A binder for this site on the MEKHLA domain-containing protein from Cytophagales must cover hydrophobic and aromatic side chains, spread over a helix and nearby loops, while accommodating the charged groups among them. The binder here is a nanobody, and both chains are numbered sequentially.

Target: MQKNIIQHWPGENIIRHSRMLIESYREITGIQLFDTNYSDEYLSCLLYHAPFVVVSHGIEADPVFNYGNLTAQQLWHIDWEQFTTMPSRLSAEPERAEDRQRLLDEAATHGFISNYTGIRISSKGQRFKIEQVLLWNLKNNSGEKIGQAALFRNWTNVK

Starting design: EVQLVESGGGLVQPGRSLTLSCAASGFTFEILAEGWYRQAPGKQRELVAAILGDRTFYADSVKGRFTISRDNAKNSIYLQMNSLRPEDTALYYCARLYFPSGYIYEVWGQGTQVTVSS

Predicted structure:
Amino acid sequence: MQKNIIQHWPGENIIRHSRMLIESYREITGIQLFDTNYSDEYLSCLLYHAPFVVVSHGIEADPVFNYGNLTAQQLWHIDWEQFTTMPSRLSAEPERAEDRQRLLDEAATHGFISNYTGIRISSKGQRFKIEQVLLWNLKNNSGEKIGQAALFRNWTNVK
Amino acid sequence: EVQLVESGGGLVQPGRSLTLSCAASGFTFEILAEGWYRQAPGKQRELVAAILGDRTFYADSVKGRFTISRDNAKNSIYLQMNSLRPEDTALYYCARLYFPSGYIYEVWGQGTQVTVSS
């Protein structure tokens, strides 16, 4: 596998977004992924290269991913540009209605969903099961929801 | 078990140079990042310089004066410190971030003292 070094990565908006992802994760879980005293640029690079998947999208009606770290891009077999133009719904299989309602109820009660499990589909049609997924809301400085993020460390290919 | 051992600290006059070394021993995992940190008395530990893949990062206070490098054959990193100032006085630590099972695991050295005084 050939790895490319991203010489101009990331721009200021992605660097700021990376800090928000790291800090919001800590706010929800109490877990500090990295020392927040690091520079924003270093934090963005740590998150991008982390051995776990982090993705996020906005709040538009058909949300498009606005972040996917290198591990996510490798799992979905697409690069940053393709990832950040893909509607998030296209990466997932339909869920059962009762399972979806349970997730919505948990989110309404706690502001996040822990221990989520689902099936995702890569750009090459490879199905994979994701497990122990944390889903949480992203908020601006005014406390308004501006998107949603997910983090997971466990996945397995399925037939 | 991974162990990190720093060396090369000491007392030097302002404007002089030092080179710090950090050697790793023991069983190792794939490295996410490695670097140098420092802590002055009464202050929080701060990042000085780091290597992640082919990229290097520096604290603003040391840019242009300090250089981090890696020698994979010796399983070591170095910090070249030029144009030292009294405010660089601190206990300097090396650290590595590993990910042996999808979780990030930190290893820290014991530290080596750098004192810059006339």

All structures are model-generated, and all effects on binding are predicted from them rather than measured. Each variant is compared with the template, the best design so far.

## Variant 1

L52→F + R55→W + G102→Y is far less likely to bind, by the model. Template L52 rests against target C45, L46 and H49, where a ring may be too bulky. The variant cannot be placed reliably, so the cause is uncertain.

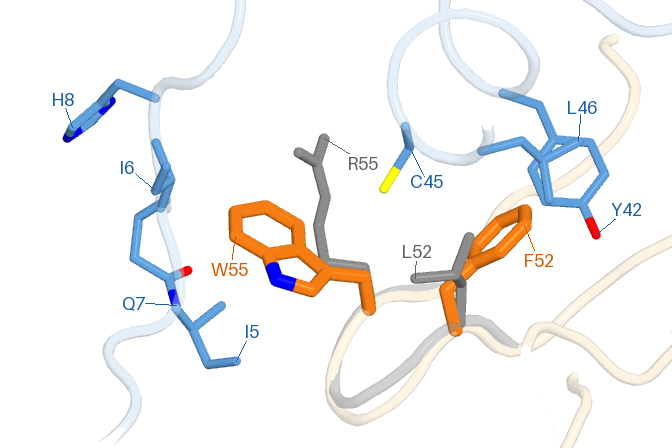
R55→W and L52→F overlaid on the template pose near target I6, C45 and L46, with old side chains gray, new ones orange and target residues blue. These views use one predicted model apiece and draw its polar contacts as dashes; the discussion ignores those that don't recur across predictions.

## Variant 2

With L52→Y + F57→V + I104→F, predicted binding becomes much less likely, and no dependable pose emerges. Template F57 covers target E41, Y42 and C45, while I104 meets target F34, P51 and F52. Resizing both, along with L52, plausibly spoils the fit.

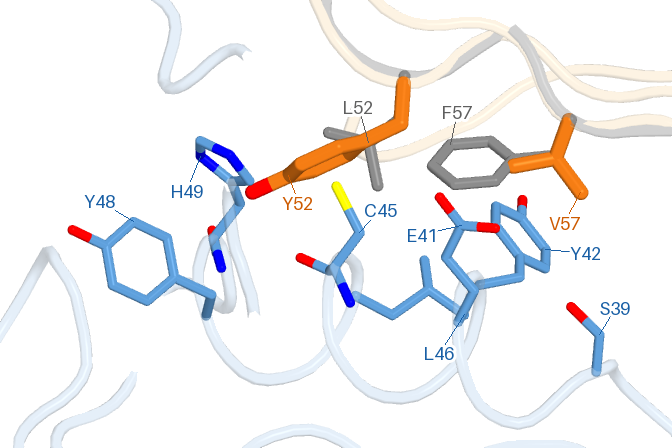
L52→Y and F57→V on the template pose, beside target Y42, C45 and H49.

## Variant 3

The model rates L32→Q + R55→M + F57→N far less likely to bind, leaving its placement unresolved. Template L32 lies against target L46 and H49. Polar amides here and at binder position 57 may be costly to bury.

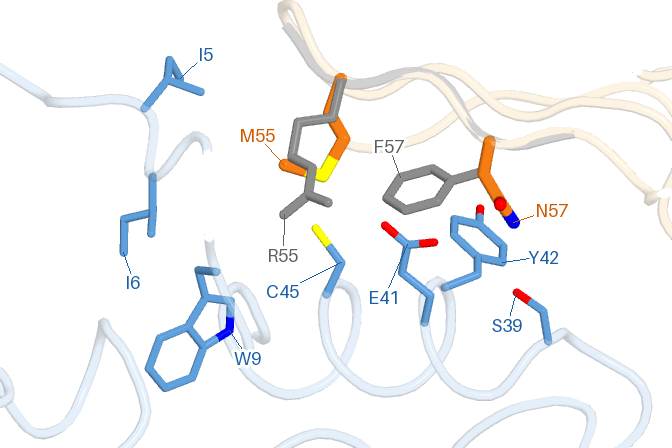
R55→M and F57→N on the template pose, near target W9, E41 and Y42.

## Variant 4

R55→S + F57→L + I104→V lowers the modelled likelihood of binding. In a shifted pose, S55 hydrogen-bonds to target Q7, L57 exchanges target C45 for W9, and the shorter V104 keeps target F34 but loses P51 and F52. The new contacts apparently cannot offset those lost.

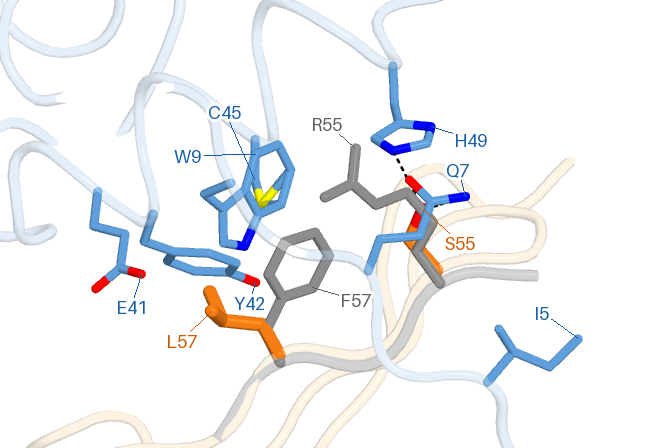
F57→L and R55→S near target Q7, W9 and Y42, with the template overlaid on the new pose.

## Variant 5

D54→T + I104→L is more likely to bind, by the model, and becomes the template. Binder position 54 makes no stable contact before or after. L104 gives up isoleucine's packing and only grazes target L33, while F99 gains target F52. These contacts do not readily explain the improvement.

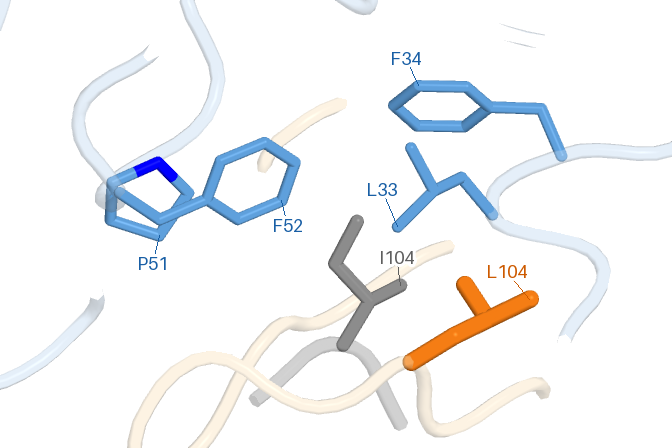
I104→L among target L33, F34, P51 and F52.

## Variant 6

For L52→N + F57→L, binding is computed to be far less likely, with no trustworthy pose. Both template residues press on the target helix around C45, and a polar asparagine beside a smaller leucine probably covers it poorly.

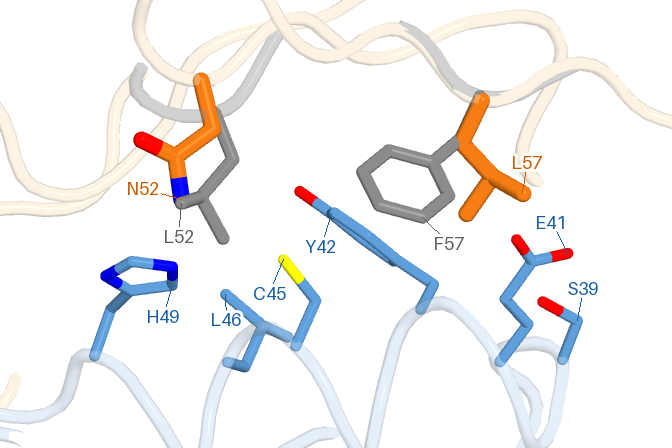
L52→N and F57→L on the template pose, facing target Y42, C45 and L46.

## Variant 7

F57→I + S101→D + G102→E raises the predicted likelihood of binding and is carried forward. I57 retains the phenylalanine's partners. The backbone hydrogen bond to target R153 passes from G102 to D101, and E102 lies against target I31 and R153. Acidic residues may suit the arginine's positive charge, although no mutation is tested alone.

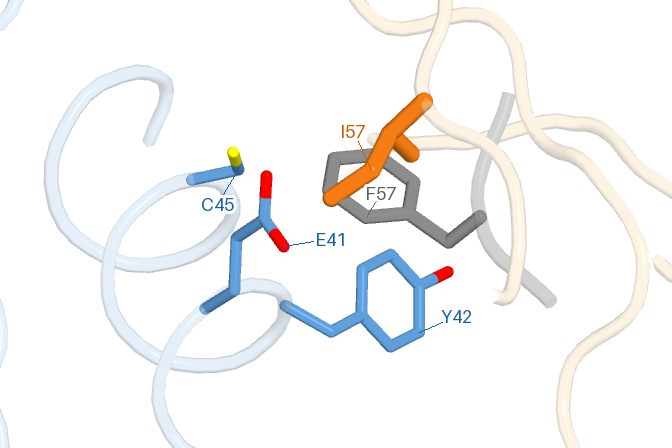
F57→I against target E41, Y42 and C45.

## Variant 8

T54→G + F99→Y + Y103→G is less likely to bind in the model. Y99 preserves the ring's packing and adds a hydrogen bond to the backbone of target L33. However, binder positions 102 and 103 lose target I31, and D101 loses its bond to target R153, perhaps because glycine loosens CDR3.

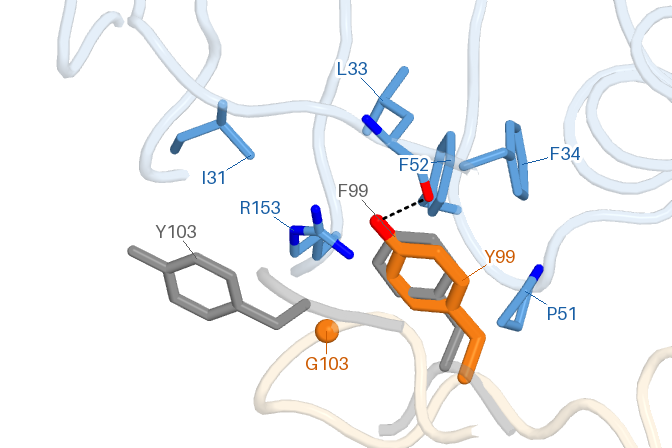
F99→Y and Y103→G near target I31, L33 and R153.

## Variant 9

After L32→W + R55→Y + F99→I, modelled binding is far less likely. W32 gains packing and hydrogen bonds to the target backbone, but Y55 loses target I6 and W9, and I99 loses target L33, F34 and P51. The tryptophan may intrude on the patch that CDR3 occupied.

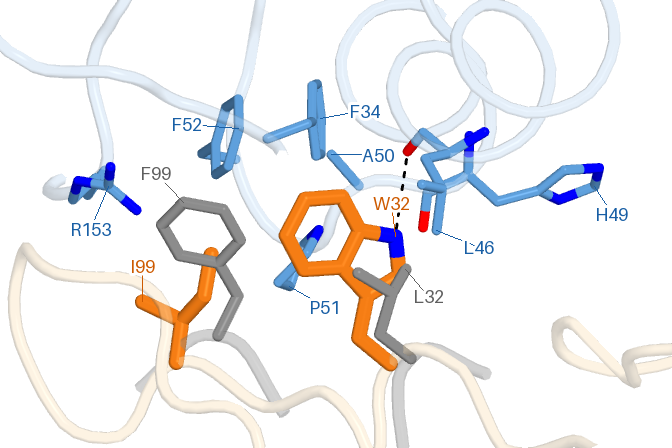
L32→W and F99→I around target F34, L46, P51 and F52.

## Variant 10

L97→A + E102→Y + Y103→D sharply reduces the predicted chance of binding and yields no reliable pose. Template L97 only brushes the target, whereas E102 and Y103 both contact target I31. Swapping the order of acid and ring may disrupt that arrangement.

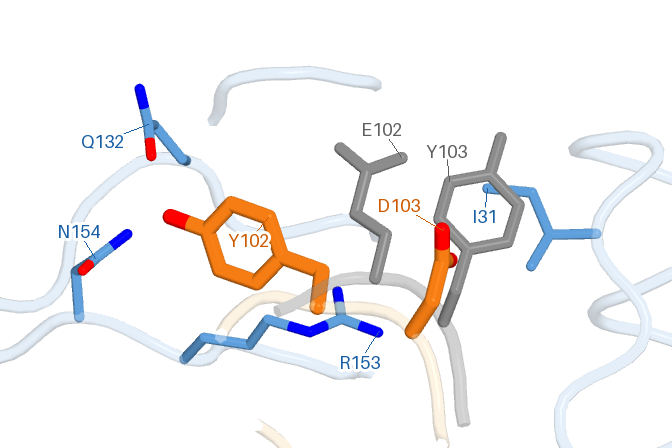
E102→Y and Y103→D on the template pose, near target I31 and R153.

## Variant 11

By the model, R55→W + F99→H + D101→F is much less likely to bind, and its orientation is uncertain. Template R55 lies along target I6, W9 and C45, where tryptophan may not fit. Histidine may also be too polar to replace F99 against target L33, F34, P51 and F52.

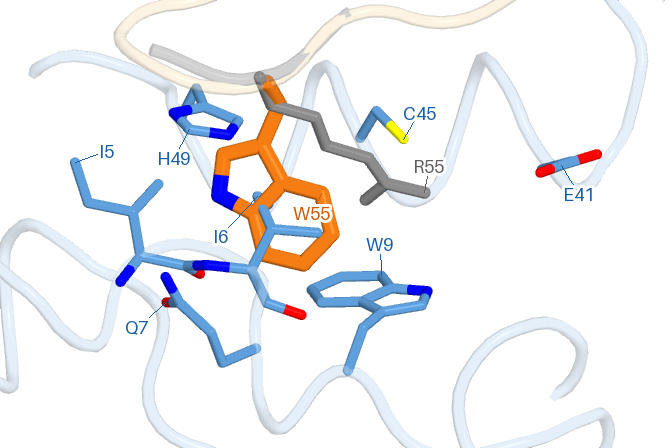
R55→W on the template pose, beside target I6, W9 and C45.

## Variant 12

I57→Y + E102→W makes predicted binding far less likely, with no convincing pose. Tyrosine brings a hydroxyl to where I57 meets target E41, Y42 and C45, and tryptophan replaces an acid beside target R153. Either could be responsible.

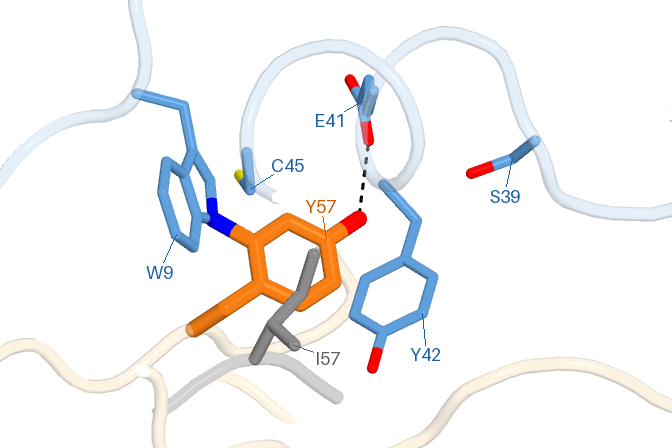
I57→Y near target E41, Y42 and C45.

## Variant 13

The computed likelihood of binding for L52→F + Y103→H falls steeply. Binder F52 keeps the leucine's partners and adds target Y42, yet R55 loses target C45, H103 misses target I31, and D101 no longer bonds to target R153. The larger ring may displace its neighbours, though the histidine could matter too.

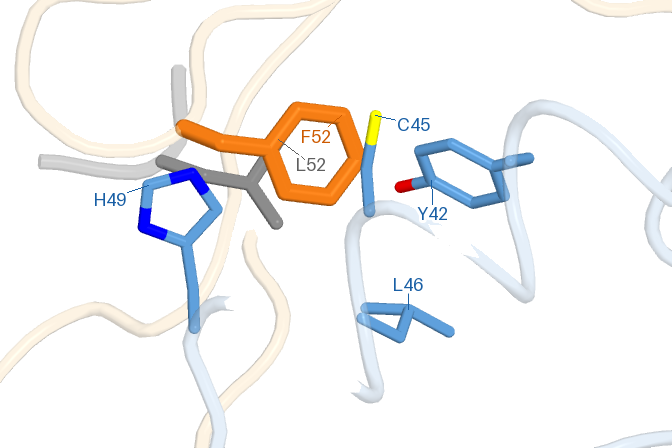
L52→F against target Y42, C45, L46 and H49.

## Variant 14

The model finds I57→F + E102→N + L104→I more likely to bind, making it the template. N102 hydrogen-bonds to the backbone of target R153 and contacts target R153 and W155, suggesting that a short amide fits well here. The restored I104 reaches target P51 and F52 as well as F34, while F57 keeps the same helix partners.

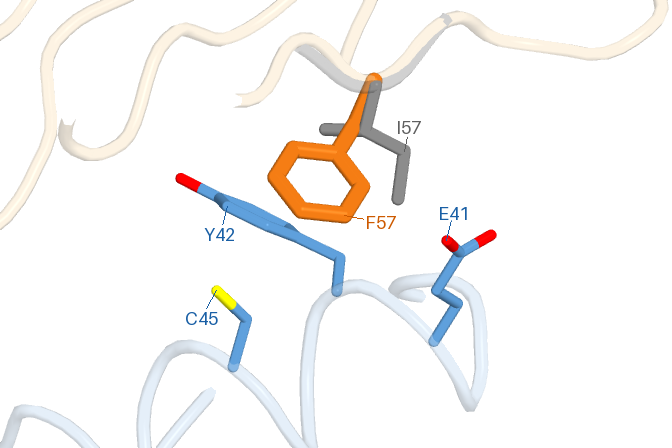
I57→F beside target E41, Y42 and C45, with the previous template overlaid on the new pose.

## Variant 15

With L52→A + D101→V + N102→L, the nanobody is predicted to be far less likely to bind and has no well-defined pose. Alanine is probably too short to span target C45, L46 and H49, and leucine cannot make the side-chain hydrogen bond of N102.

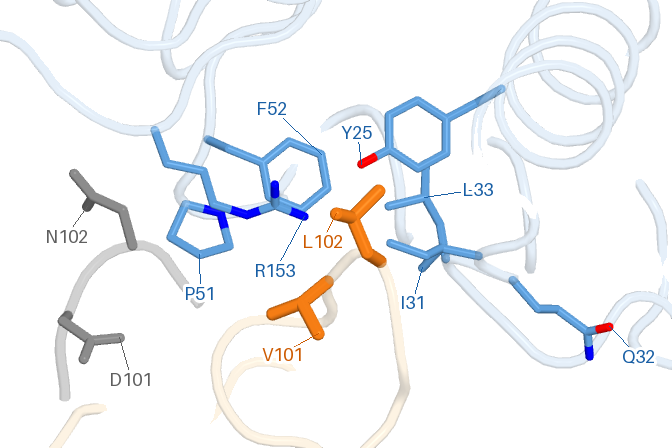
N102→L and D101→V on the template pose, near target I31, P51 and R153.

## Variant 16

R55→E + F57→Y + N102→G is much less likely to bind, by the model. Charge reversal removes the salt bridge from R55 to target E41, and the pose shifts. Y57 hydrogen-bonds to target S39 but loses E41 and C45, while G102 keeps only a backbone bond to target R153. Together, these losses probably outweigh the new bonds.

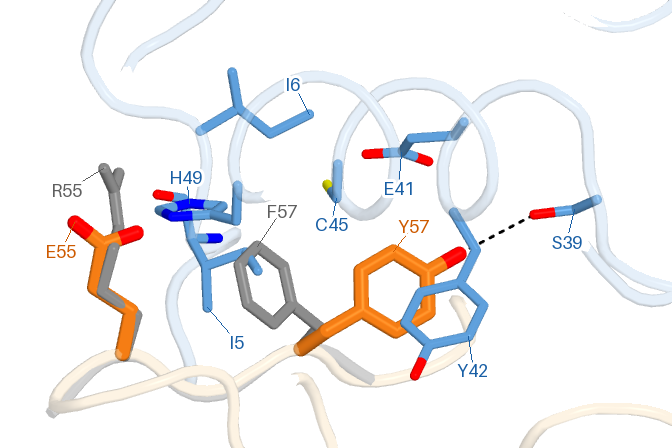
R55→E and F57→Y near target S39, E41 and Y42, with the template overlaid on the new pose.

## What the predictions favor

The best design is variant 14, which differs from the start by D54→T + S101→D + G102→N and is far more likely to bind, by the model.

Final design: EVQLVESGGGLVQPGRSLTLSCAASGFTFEILAEGWYRQAPGKQRELVAAILGTRTFYADSVKGRFTISRDNAKNSIYLQMNSLRPEDTALYYCARLYFPDNYIYEVWGQGTQVTVSS

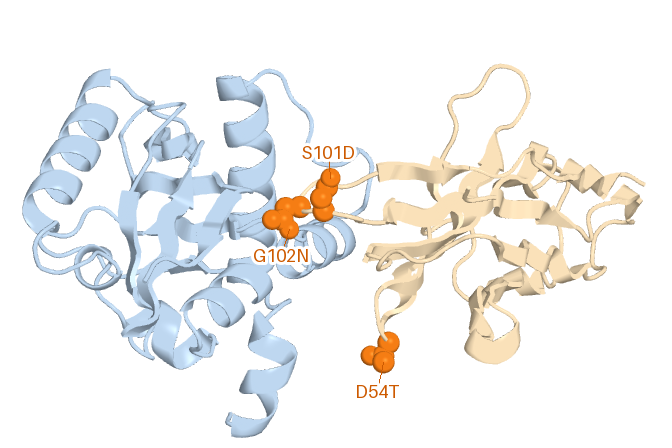
The final complex, with the target pale blue, the binder pale orange and side chains that differ from the start as orange spheres.

The predictions favor closely fitted hydrophobic cover for the target helix: leucines at binder positions 32 and 52 against target L46 and H49, and phenylalanine or isoleucine at 57 over target Y42 and C45. Framework Y37, L47 and A50 extend this cover around target Y38 and Y42, while R55 pairs with target E41.

In CDR3, they favor F99 and an isoleucine or leucine at 104 near the patch formed by target F34, P51 and F52. Beside target R153, the preferred segment is D101, a polar residue such as asparagine at 102, and Y103.

The changes to avoid, all inferred from combined mutations, are replacing binder L52 or R55, placing small or polar side chains (including tyrosine) at 57, putting bulky hydrophobic residues at 102, and giving up F99 or Y103. An added hydrogen bond or larger ring is generally disfavored when neighbouring packing is lost with it.